# Designing an antibody against a Pontibacter helix-turn-helix protein

Our target was a helix-turn-helix protein from Pontibacter, or possibly one domain of it: MIFVIVSSCSVVKQREELLKALGIKIKEARIAKGLSHVQLASEADIAVSQVWRIETGKVNVTVVTLYAIADALDVSIYELLDSSRRGI

We began with this antibody Fv, each chain numbered sequentially: VH: EVQLLESGGGVVQPGGSLRLSCAASGFIFGFYNMNWVRQAPGRGLEWVSAISNDGSSTYYADSVKGRFTISRDNSKNTLYLQMNSLRAEDTAVYYCAKARRSFTPRSRSYTIKYWGQGTLVTVSS VL: DIVMTQSPLSLPVTPGEPASISCRSSQSLLNSNGNNYLDWYLQKPGQSPQLLIYLASRRASGVPDRFSGSGSGTDFTLKISRVEAEDVGVYYCMQSLQLPLTFGQGTRLEIK

Modelled complex:
Amino acid sequence: MIFVIVSSCSVVKQREELLKALGIKIKEARIAKGLSHVQLASEADIAVSQVWRIETGKVNVTVVTLYAIADALDVSIYELLDSSRRGI
Amino acid sequence: EVQLLESGGGVVQPGGSLRLSCAASGFIFGFYNMNWVRQAPGRGLEWVSAISNDGSSTYYADSVKGRFTISRDNSKNTLYLQMNSLRAEDTAVYYCAKARRSFTPRSRSYTIKYWGQGTLVTVSS
Amino acid sequence: DIVMTQSPLSLPVTPGEPASISCRSSQSLLNSNGNNYLDWYLQKPGQSPQLLIYLASRRASGVPDRFSGSGSGTDFTLKISRVEAEDVGVYYCMQSLQLPLTFGQGTRLEIK
């Protein structure tokens, strides 16, 4: 019982940190490429509001959508997932 | 690193057949539409055929329709072009070509980003 | 089919000088999403084509900033601000809006 409660809380915090880190990477890449939210949304075939939600870590993005975003940004998906290199 | 390696080119008589293969690596093959593009010696580029990421849709230039068949085997990361009833005007270097973007249902962009080194097909008497 | 027409077909240049290549389409390449579906390729001697510019004005990764694309609708331009020896080859425009994909005839850039 205690293990389940602790595990669920720990997993929620890890998920939030991962999604936030991913969102920062996507936002940084988009700005570096000179794309607006609208332009990225159009290229990745997603709603403009989804770009905002992804960049702020508010949604658990699918792998397929992440590949579409990486292609739209013309970057490696691995650059987006490498949280050790934030902001550089 | 994306790599595309064509094979199966050669010399064939008019009316003959060849099968081209393209070995793909460095990306998730089943996510991307694939193309064949050809270039006759000393000439420009001509799009030949395309296939959707899952193989469910195929498209052909009018010049090859009914004679060429594009296919793919996603389990082997391989693209194919079966060329039948070959003519002298089919003589060209044939390039395997990868779409820039992964498939999305509403995307209209057909940009090609990665090209193989090409394989030469010569149709002569 | 969308017909793509390039000019000039031959472009001799002196290193360090600018170069400009024009491409015209028989139909508008401007989509309702605001994008122009026009791509530029360079085929260096003995090599496969490589993507330089997509969506009329966006540089592909690894392409030097001396390359720029502009234009909208039916008229597009590729500019090289200062030509270098490694820029020699044949430049193609291609429309990426619809199948069949169609290319311009090519512009051969050569060093004088």

All structures and outcomes here came from computation, and none was measured experimentally.

## 1. Heavy Tyr32Leu

Our first replacement, heavy Tyr32Leu in CDR-H1, was predicted to be damaging. The tyrosine had rested against target Asp71 and hydrogen-bonded to it, a bond leucine's side chain cannot make. The new complex could not be modelled reliably, and the starting antibody remained the parent.

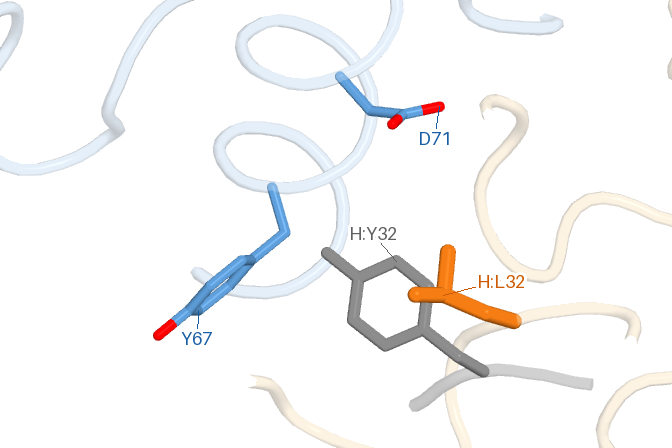
Heavy Tyr32Leu near target Tyr67 and Asp71, with the old side chain gray, the new one orange and target residues blue. The close-ups each come from a single predicted structure, whose polar contacts are dashed; the text follows the consensus of the predictions, so the two can differ.

## 2. Heavy Arg100Leu/Arg106Gly

In CDR-H3, heavy Arg100Leu/Arg106Gly also came out as damaging. Heavy Arg100 had formed a salt bridge with target Glu43 and a hydrogen bond to the target's Asp71 backbone, while heavy Arg106 had paired with target Asp45. Removing positive charges from this acidic interface probably hurt, though no dependable structure emerged.

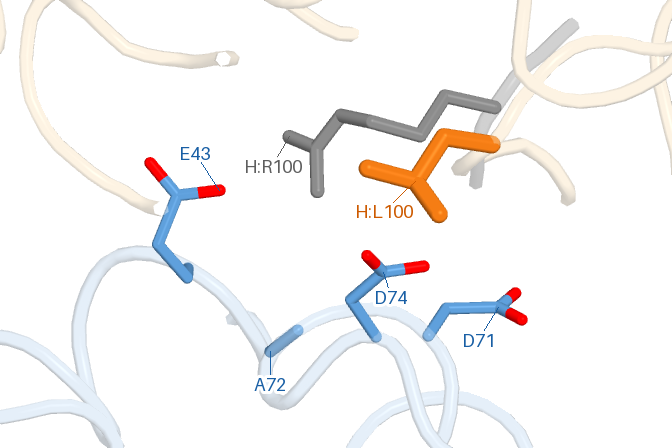
Heavy Arg100Leu beside target Glu43, Asp71 and Asp74.

## 3. Heavy Phe31Leu

Heavy Phe31Leu, in CDR-H1, was predicted to be tolerated. Either side chain leaned on target Tyr67, suggesting that a hydrophobic contact sufficed without a ring. With nothing gained, the parent kept phenylalanine.

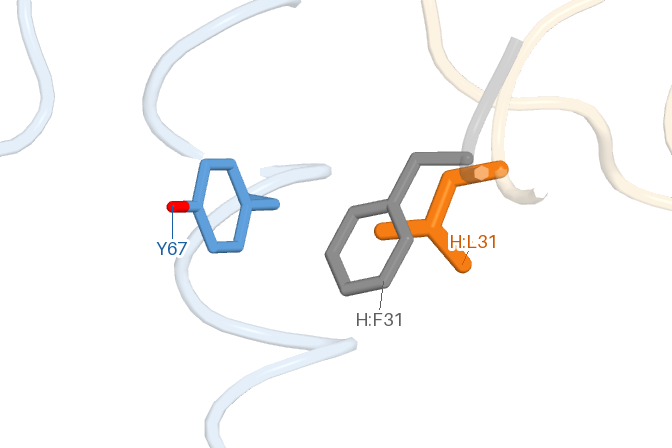
Heavy Phe31Leu next to target Tyr67.

## 4. Heavy Tyr32Arg/Arg100His

The prediction for heavy Tyr32Arg/Arg100His was severely damaging. It removed both the tyrosine that bonded to target Asp71 and the arginine that paired with target Glu43. The antibody's placement became uncertain, and we could not apportion the blame.

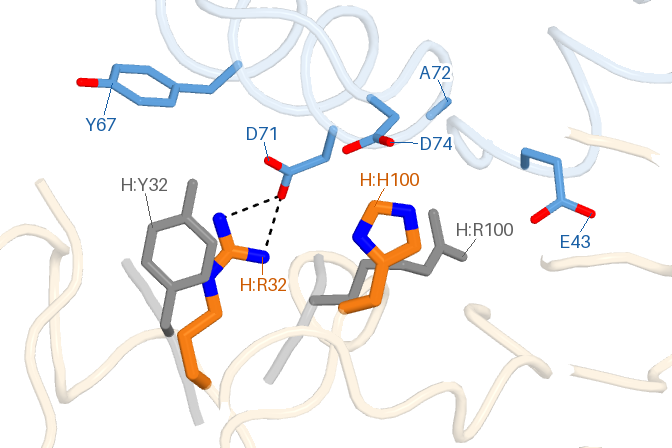
Heavy Tyr32Arg/Arg100His with target Glu43, Tyr67 and Asp71.

## 5. Heavy Ser102Leu

Heavy Ser102Leu, in CDR-H3, was predicted to be advantageous. Leucine gave up serine's side-chain hydrogen bond to target Asp71, kept the backbone one, and settled against target Tyr67 and Ala68. Covering that nonpolar helical surface apparently outweighed the lost bond. This design became the parent.

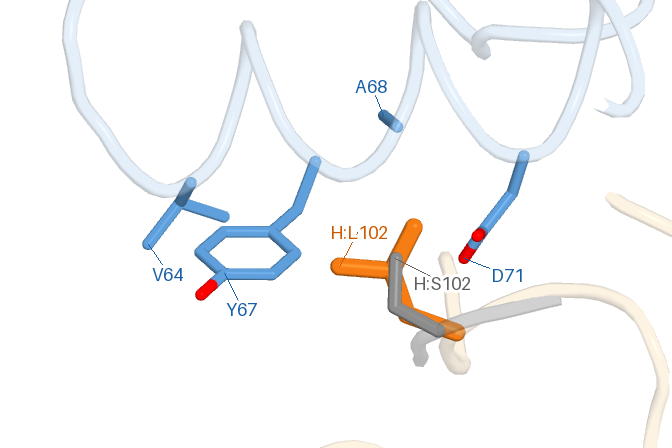
Heavy Ser102Leu among target Val64, Tyr67, Ala68 and Asp71.

## 6. Heavy Lys113Arg/light Arg59Gln

Next came heavy Lys113Arg/light Arg59Gln, in CDR-H3 and CDR-L2, predicted to be tolerated but not retained. The new arginine preserved the salt bridge to target Asp74, which light Arg59 had only grazed; the glutamine made no lasting contact. Elsewhere, light Arg58 gained a salt bridge to target Glu43, while heavy Arg106 lost its backbone bond to target Asp45.

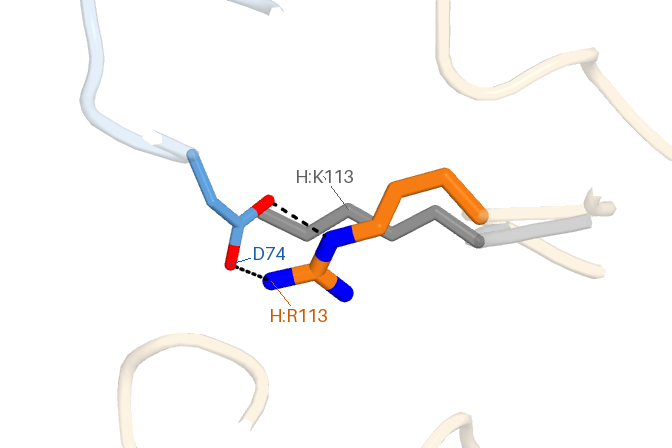
Heavy Lys113Arg beside target Asp74.

## 7. Heavy Arg100Tyr/Leu102Tyr

Heavy Arg100Tyr/Leu102Tyr was computed to be damaging. Heavy Tyr100 lay along target Asp71, Ala72 and Asp74 but forfeited the salt bridge to Glu43. Heavy Tyr102 met target Val64 in place of Tyr67. Either loss could have mattered.

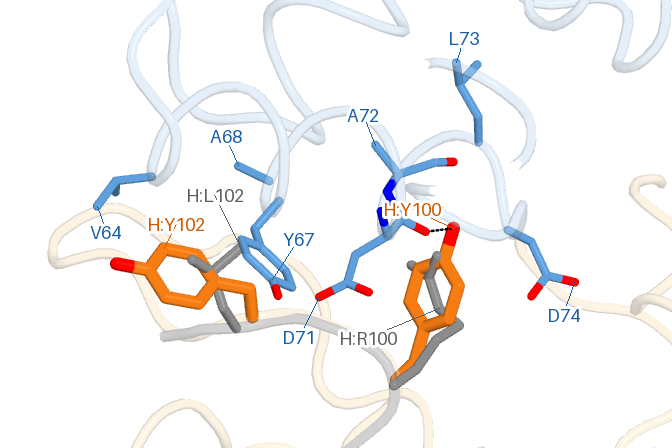
Heavy Arg100Tyr/Leu102Tyr with target Val64, Tyr67, Asp71 and Asp74.

## 8. Heavy Arg101Lys

A conservative CDR-H3 replacement, heavy Arg101Lys, was predicted to be advantageous. Lysine retained the hydrogen bond to the target's Glu43 backbone and the contact with Asp71, and added a salt bridge to Glu43. Perhaps the shorter side chain placed its charge better. It joined heavy Leu102 in the new parent.

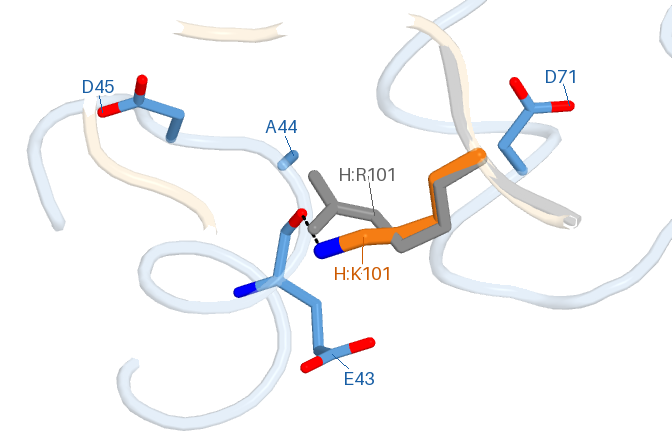
Heavy Arg101Lys near target Glu43, Asp45 and Asp71.

## 9. Heavy Lys101Arg/Leu102Tyr

Heavy Lys101Arg/Leu102Tyr emerged as strongly damaging. The tyrosine again traded target Tyr67 for Val64. Yet the restored arginine kept a salt bridge to target Glu43, and the light chain gained hydrogen bonds, so the contacts did not readily explain so large a drop.

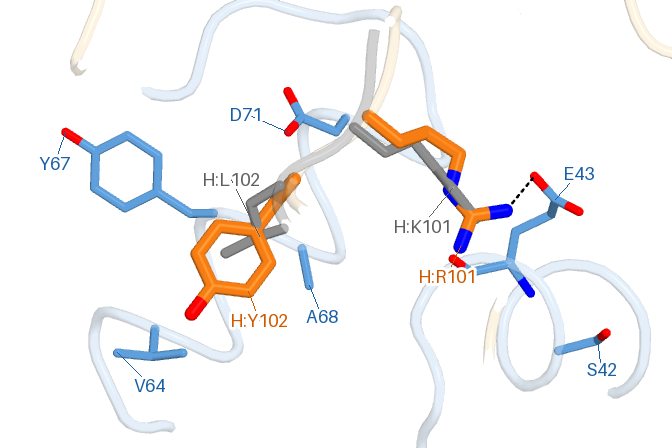
Heavy Lys101Arg/Leu102Tyr with target Glu43, Val64, Tyr67 and Asp71.

## 10. Heavy Leu102Phe

On its own, heavy Leu102Phe was predicted to be damaging. Like tyrosine, phenylalanine reached target Val64 and Ala68 but left Tyr67, and new light-chain contacts did not compensate. An aromatic ring seemed to fit this patch less well than leucine.

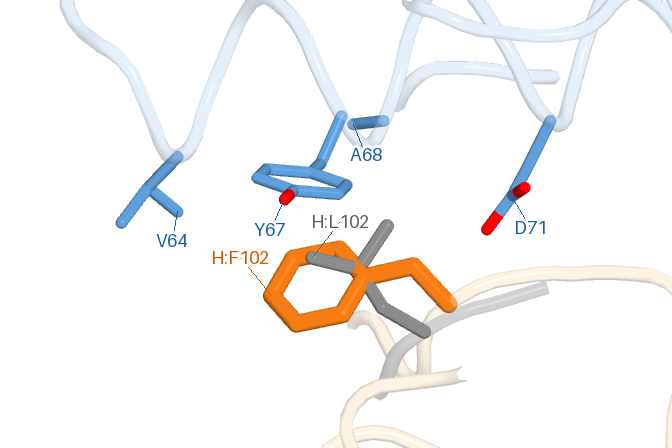
Heavy Leu102Phe among target Val64, Tyr67 and Ala68.

## 11. Heavy Arg100Glu

The charge reversal heavy Arg100Glu was predicted to be severely damaging. The salt bridge to target Glu43 and the bond to the Asp71 backbone vanished, and the glutamate sat close to target Asp74. Repulsion likely compounded the lost attraction.

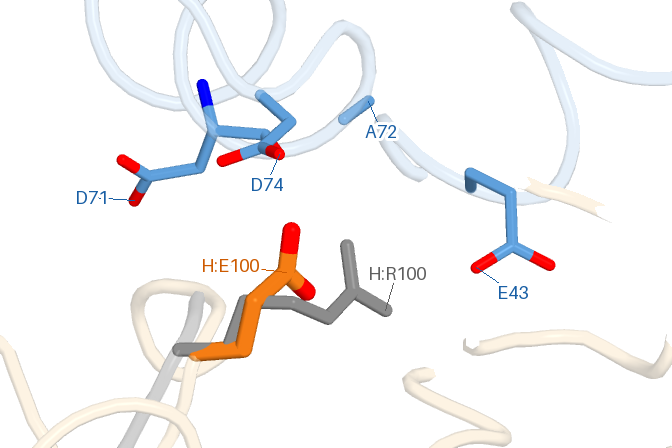
Heavy Arg100Glu near target Glu43, Asp71 and Asp74.

## 12. Light Leu55Arg

Over in CDR-L2, light Leu55Arg came out as tolerated, leaving the parent unchanged. Leucine had merely brushed target Glu43; now both light Arg55 and light Arg58 formed salt bridges to it. But heavy Lys101 lost its own, as though the positive charges were competing for one carboxylate.

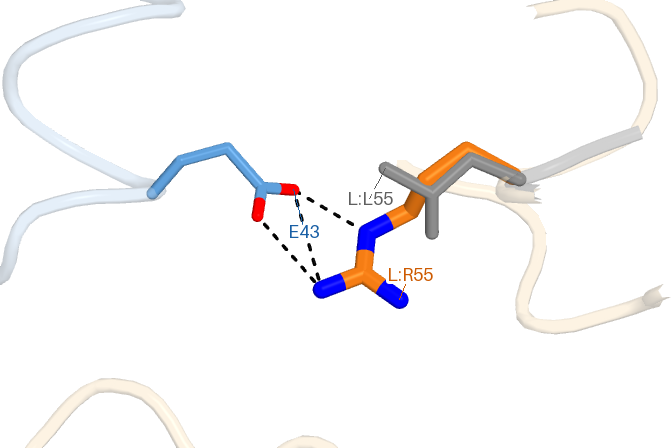
Light Leu55Arg beside target Glu43.

## 13. Heavy Tyr32Lys

For heavy Tyr32Lys, the predicted effect was strongly damaging. A salt bridge to target Asp71 replaced tyrosine's hydrogen bond and packing. Meanwhile heavy Lys101 lost its bridge to target Glu43, and heavy Leu102 slipped off target Tyr67. Charge alone seemed a poor substitute here.

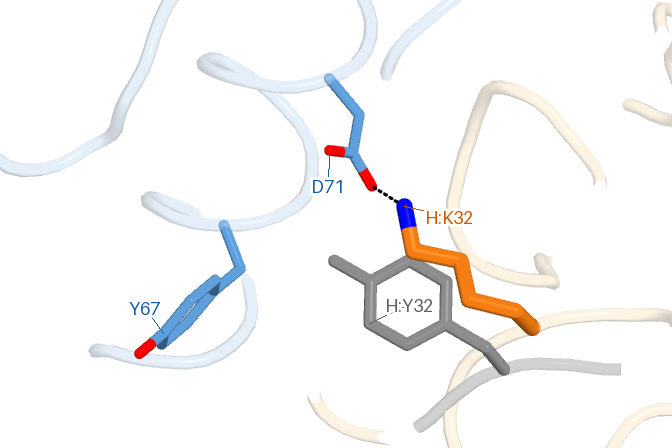
Heavy Tyr32Lys with target Tyr67 and Asp71.

## 14. Heavy Arg100Lys/Leu102Ser

Heavy Arg100Lys/Leu102Ser was predicted to be damaging. Serine recovered its bond to target Asp71 but abandoned Tyr67 and Ala68. Heavy Lys100 still reached the target's Asp71 backbone, yet neither it nor heavy Lys101 formed a salt bridge to target Glu43, although light Arg58 did. Both replacements may have contributed.

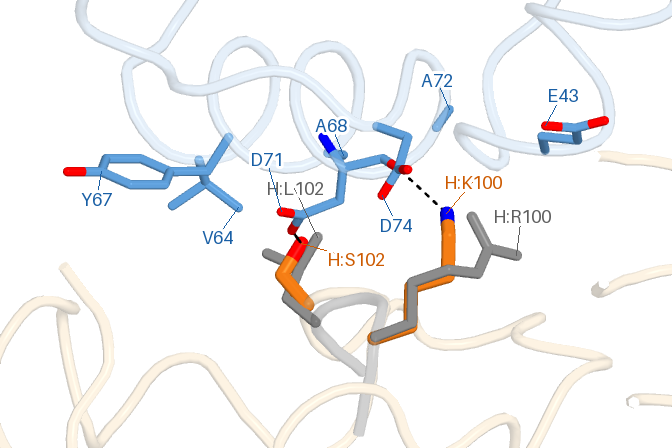
Heavy Arg100Lys/Leu102Ser near target Glu43, Tyr67, Ala68 and Asp71.

## 15. Heavy Tyr32Phe

Heavy Tyr32Phe removed a hydroxyl and was predicted to be severely damaging. The hydrogen bond to target Asp71 disappeared, the ring scarcely reached that residue, and heavy Phe31 lost contact with target Tyr67. That hydroxyl plausibly anchored this part of CDR-H1.

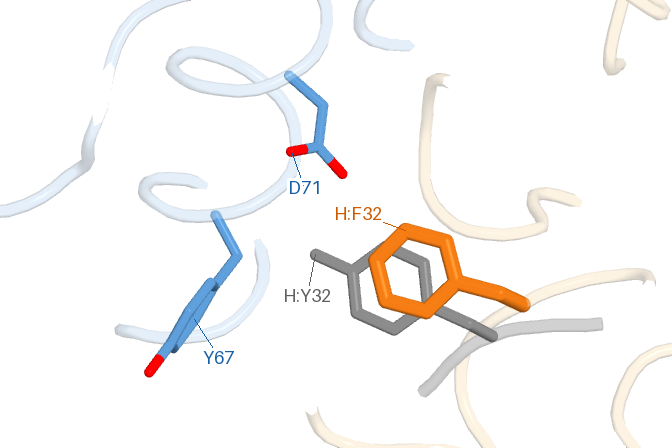
Heavy Tyr32Phe beside target Tyr67 and Asp71.

## 16. Light Leu55Ile

Light Leu55Ile was predicted to be neutral. Both isomers only skimmed target Glu43, so their shape presumably mattered little. The parent kept leucine.

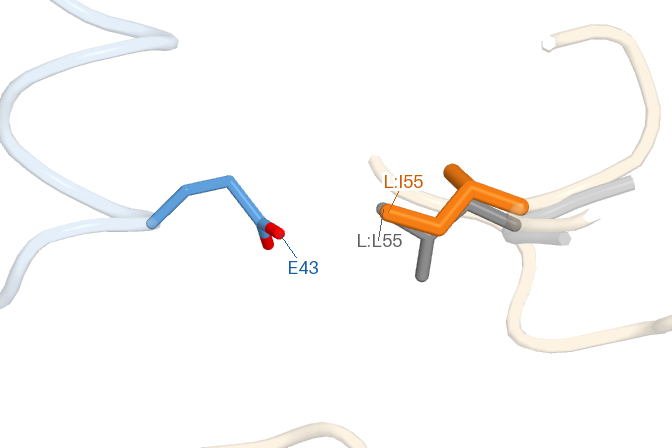
Light Leu55Ile next to target Glu43.

## 17. Heavy Leu102Ile/light Asn35Phe

Together, heavy Leu102Ile/light Asn35Phe were predicted to be advantageous and were carried forward. Isoleucine added target Val64 while holding Tyr67, Ala68 and the backbone bond to Asp71. In CDR-L1, phenylalanine lay against target Gln39 and Glu43, where asparagine had made only glancing contact with Glu43. Light Arg58 also gained a hydrogen bond to the target's Lys33 backbone. Broader packing probably helped, but neither replacement was tested alone.

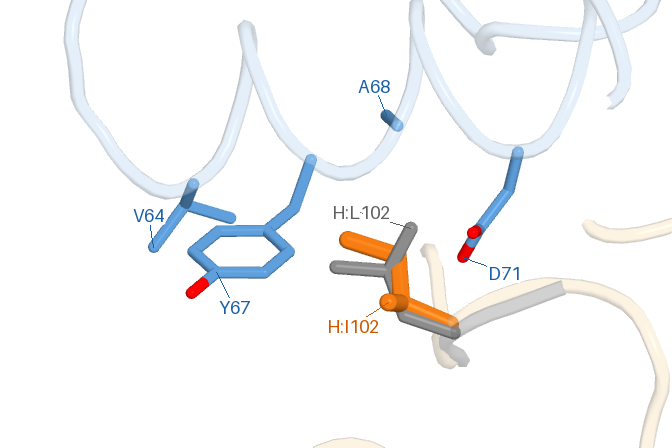
Heavy Leu102Ile among target Val64, Tyr67, Ala68 and Asp71.

## What this target wants from a binder

That last design was the best overall, carrying heavy Arg101Lys/Ser102Ile and light Asn35Phe: VH: EVQLLESGGGVVQPGGSLRLSCAASGFIFGFYNMNWVRQAPGRGLEWVSAISNDGSSTYYADSVKGRFTISRDNSKNTLYLQMNSLRAEDTAVYYCAKARKIFTPRSRSYTIKYWGQGTLVTVSS VL: DIVMTQSPLSLPVTPGEPASISCRSSQSLLNSNGFNYLDWYLQKPGQSPQLLIYLASRRASGVPDRFSGSGSGTDFTLKISRVEAEDVGVYYCMQSLQLPLTFGQGTRLEIK

It was predicted to be far better than the start, with moderate confidence in its modelled interface.

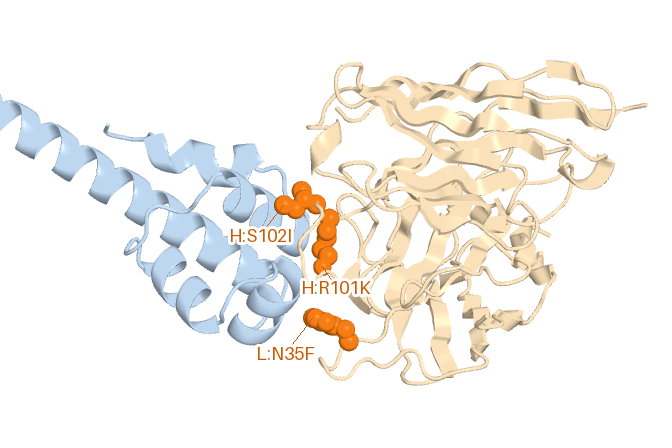
The final complex, with the target pale blue, the antibody pale orange and side chains that differ from the start as orange spheres.

So what should we take away? The predictions favored specific polar partners for the target's acidic residues. Target Asp71 was best served by tyrosine at heavy 32, apparently through its hydroxyl. Target Glu43 favored arginine at heavy 100 and lysine at heavy 101. Heavy Thr104 and Arg106 met target Asp45, and heavy Lys113 met target Asp74, though their individual importance was not isolated.

Around target Val64, Tyr67 and Ala68, the predictions favored a branched aliphatic residue at heavy 102, with hydrophobic heavy Ile28 and Phe31 also against Tyr67. Leucine served about equally at heavy 31. Phenylalanine at light 35 was favored at least in combination with heavy Ile102.

They argued against replacing heavy Tyr32, putting an acid at heavy 100, or putting an aromatic ring at heavy 102. And an extra positive charge at light 55 brought no predicted gain, so a new salt bridge should be weighed against the contacts it displaces.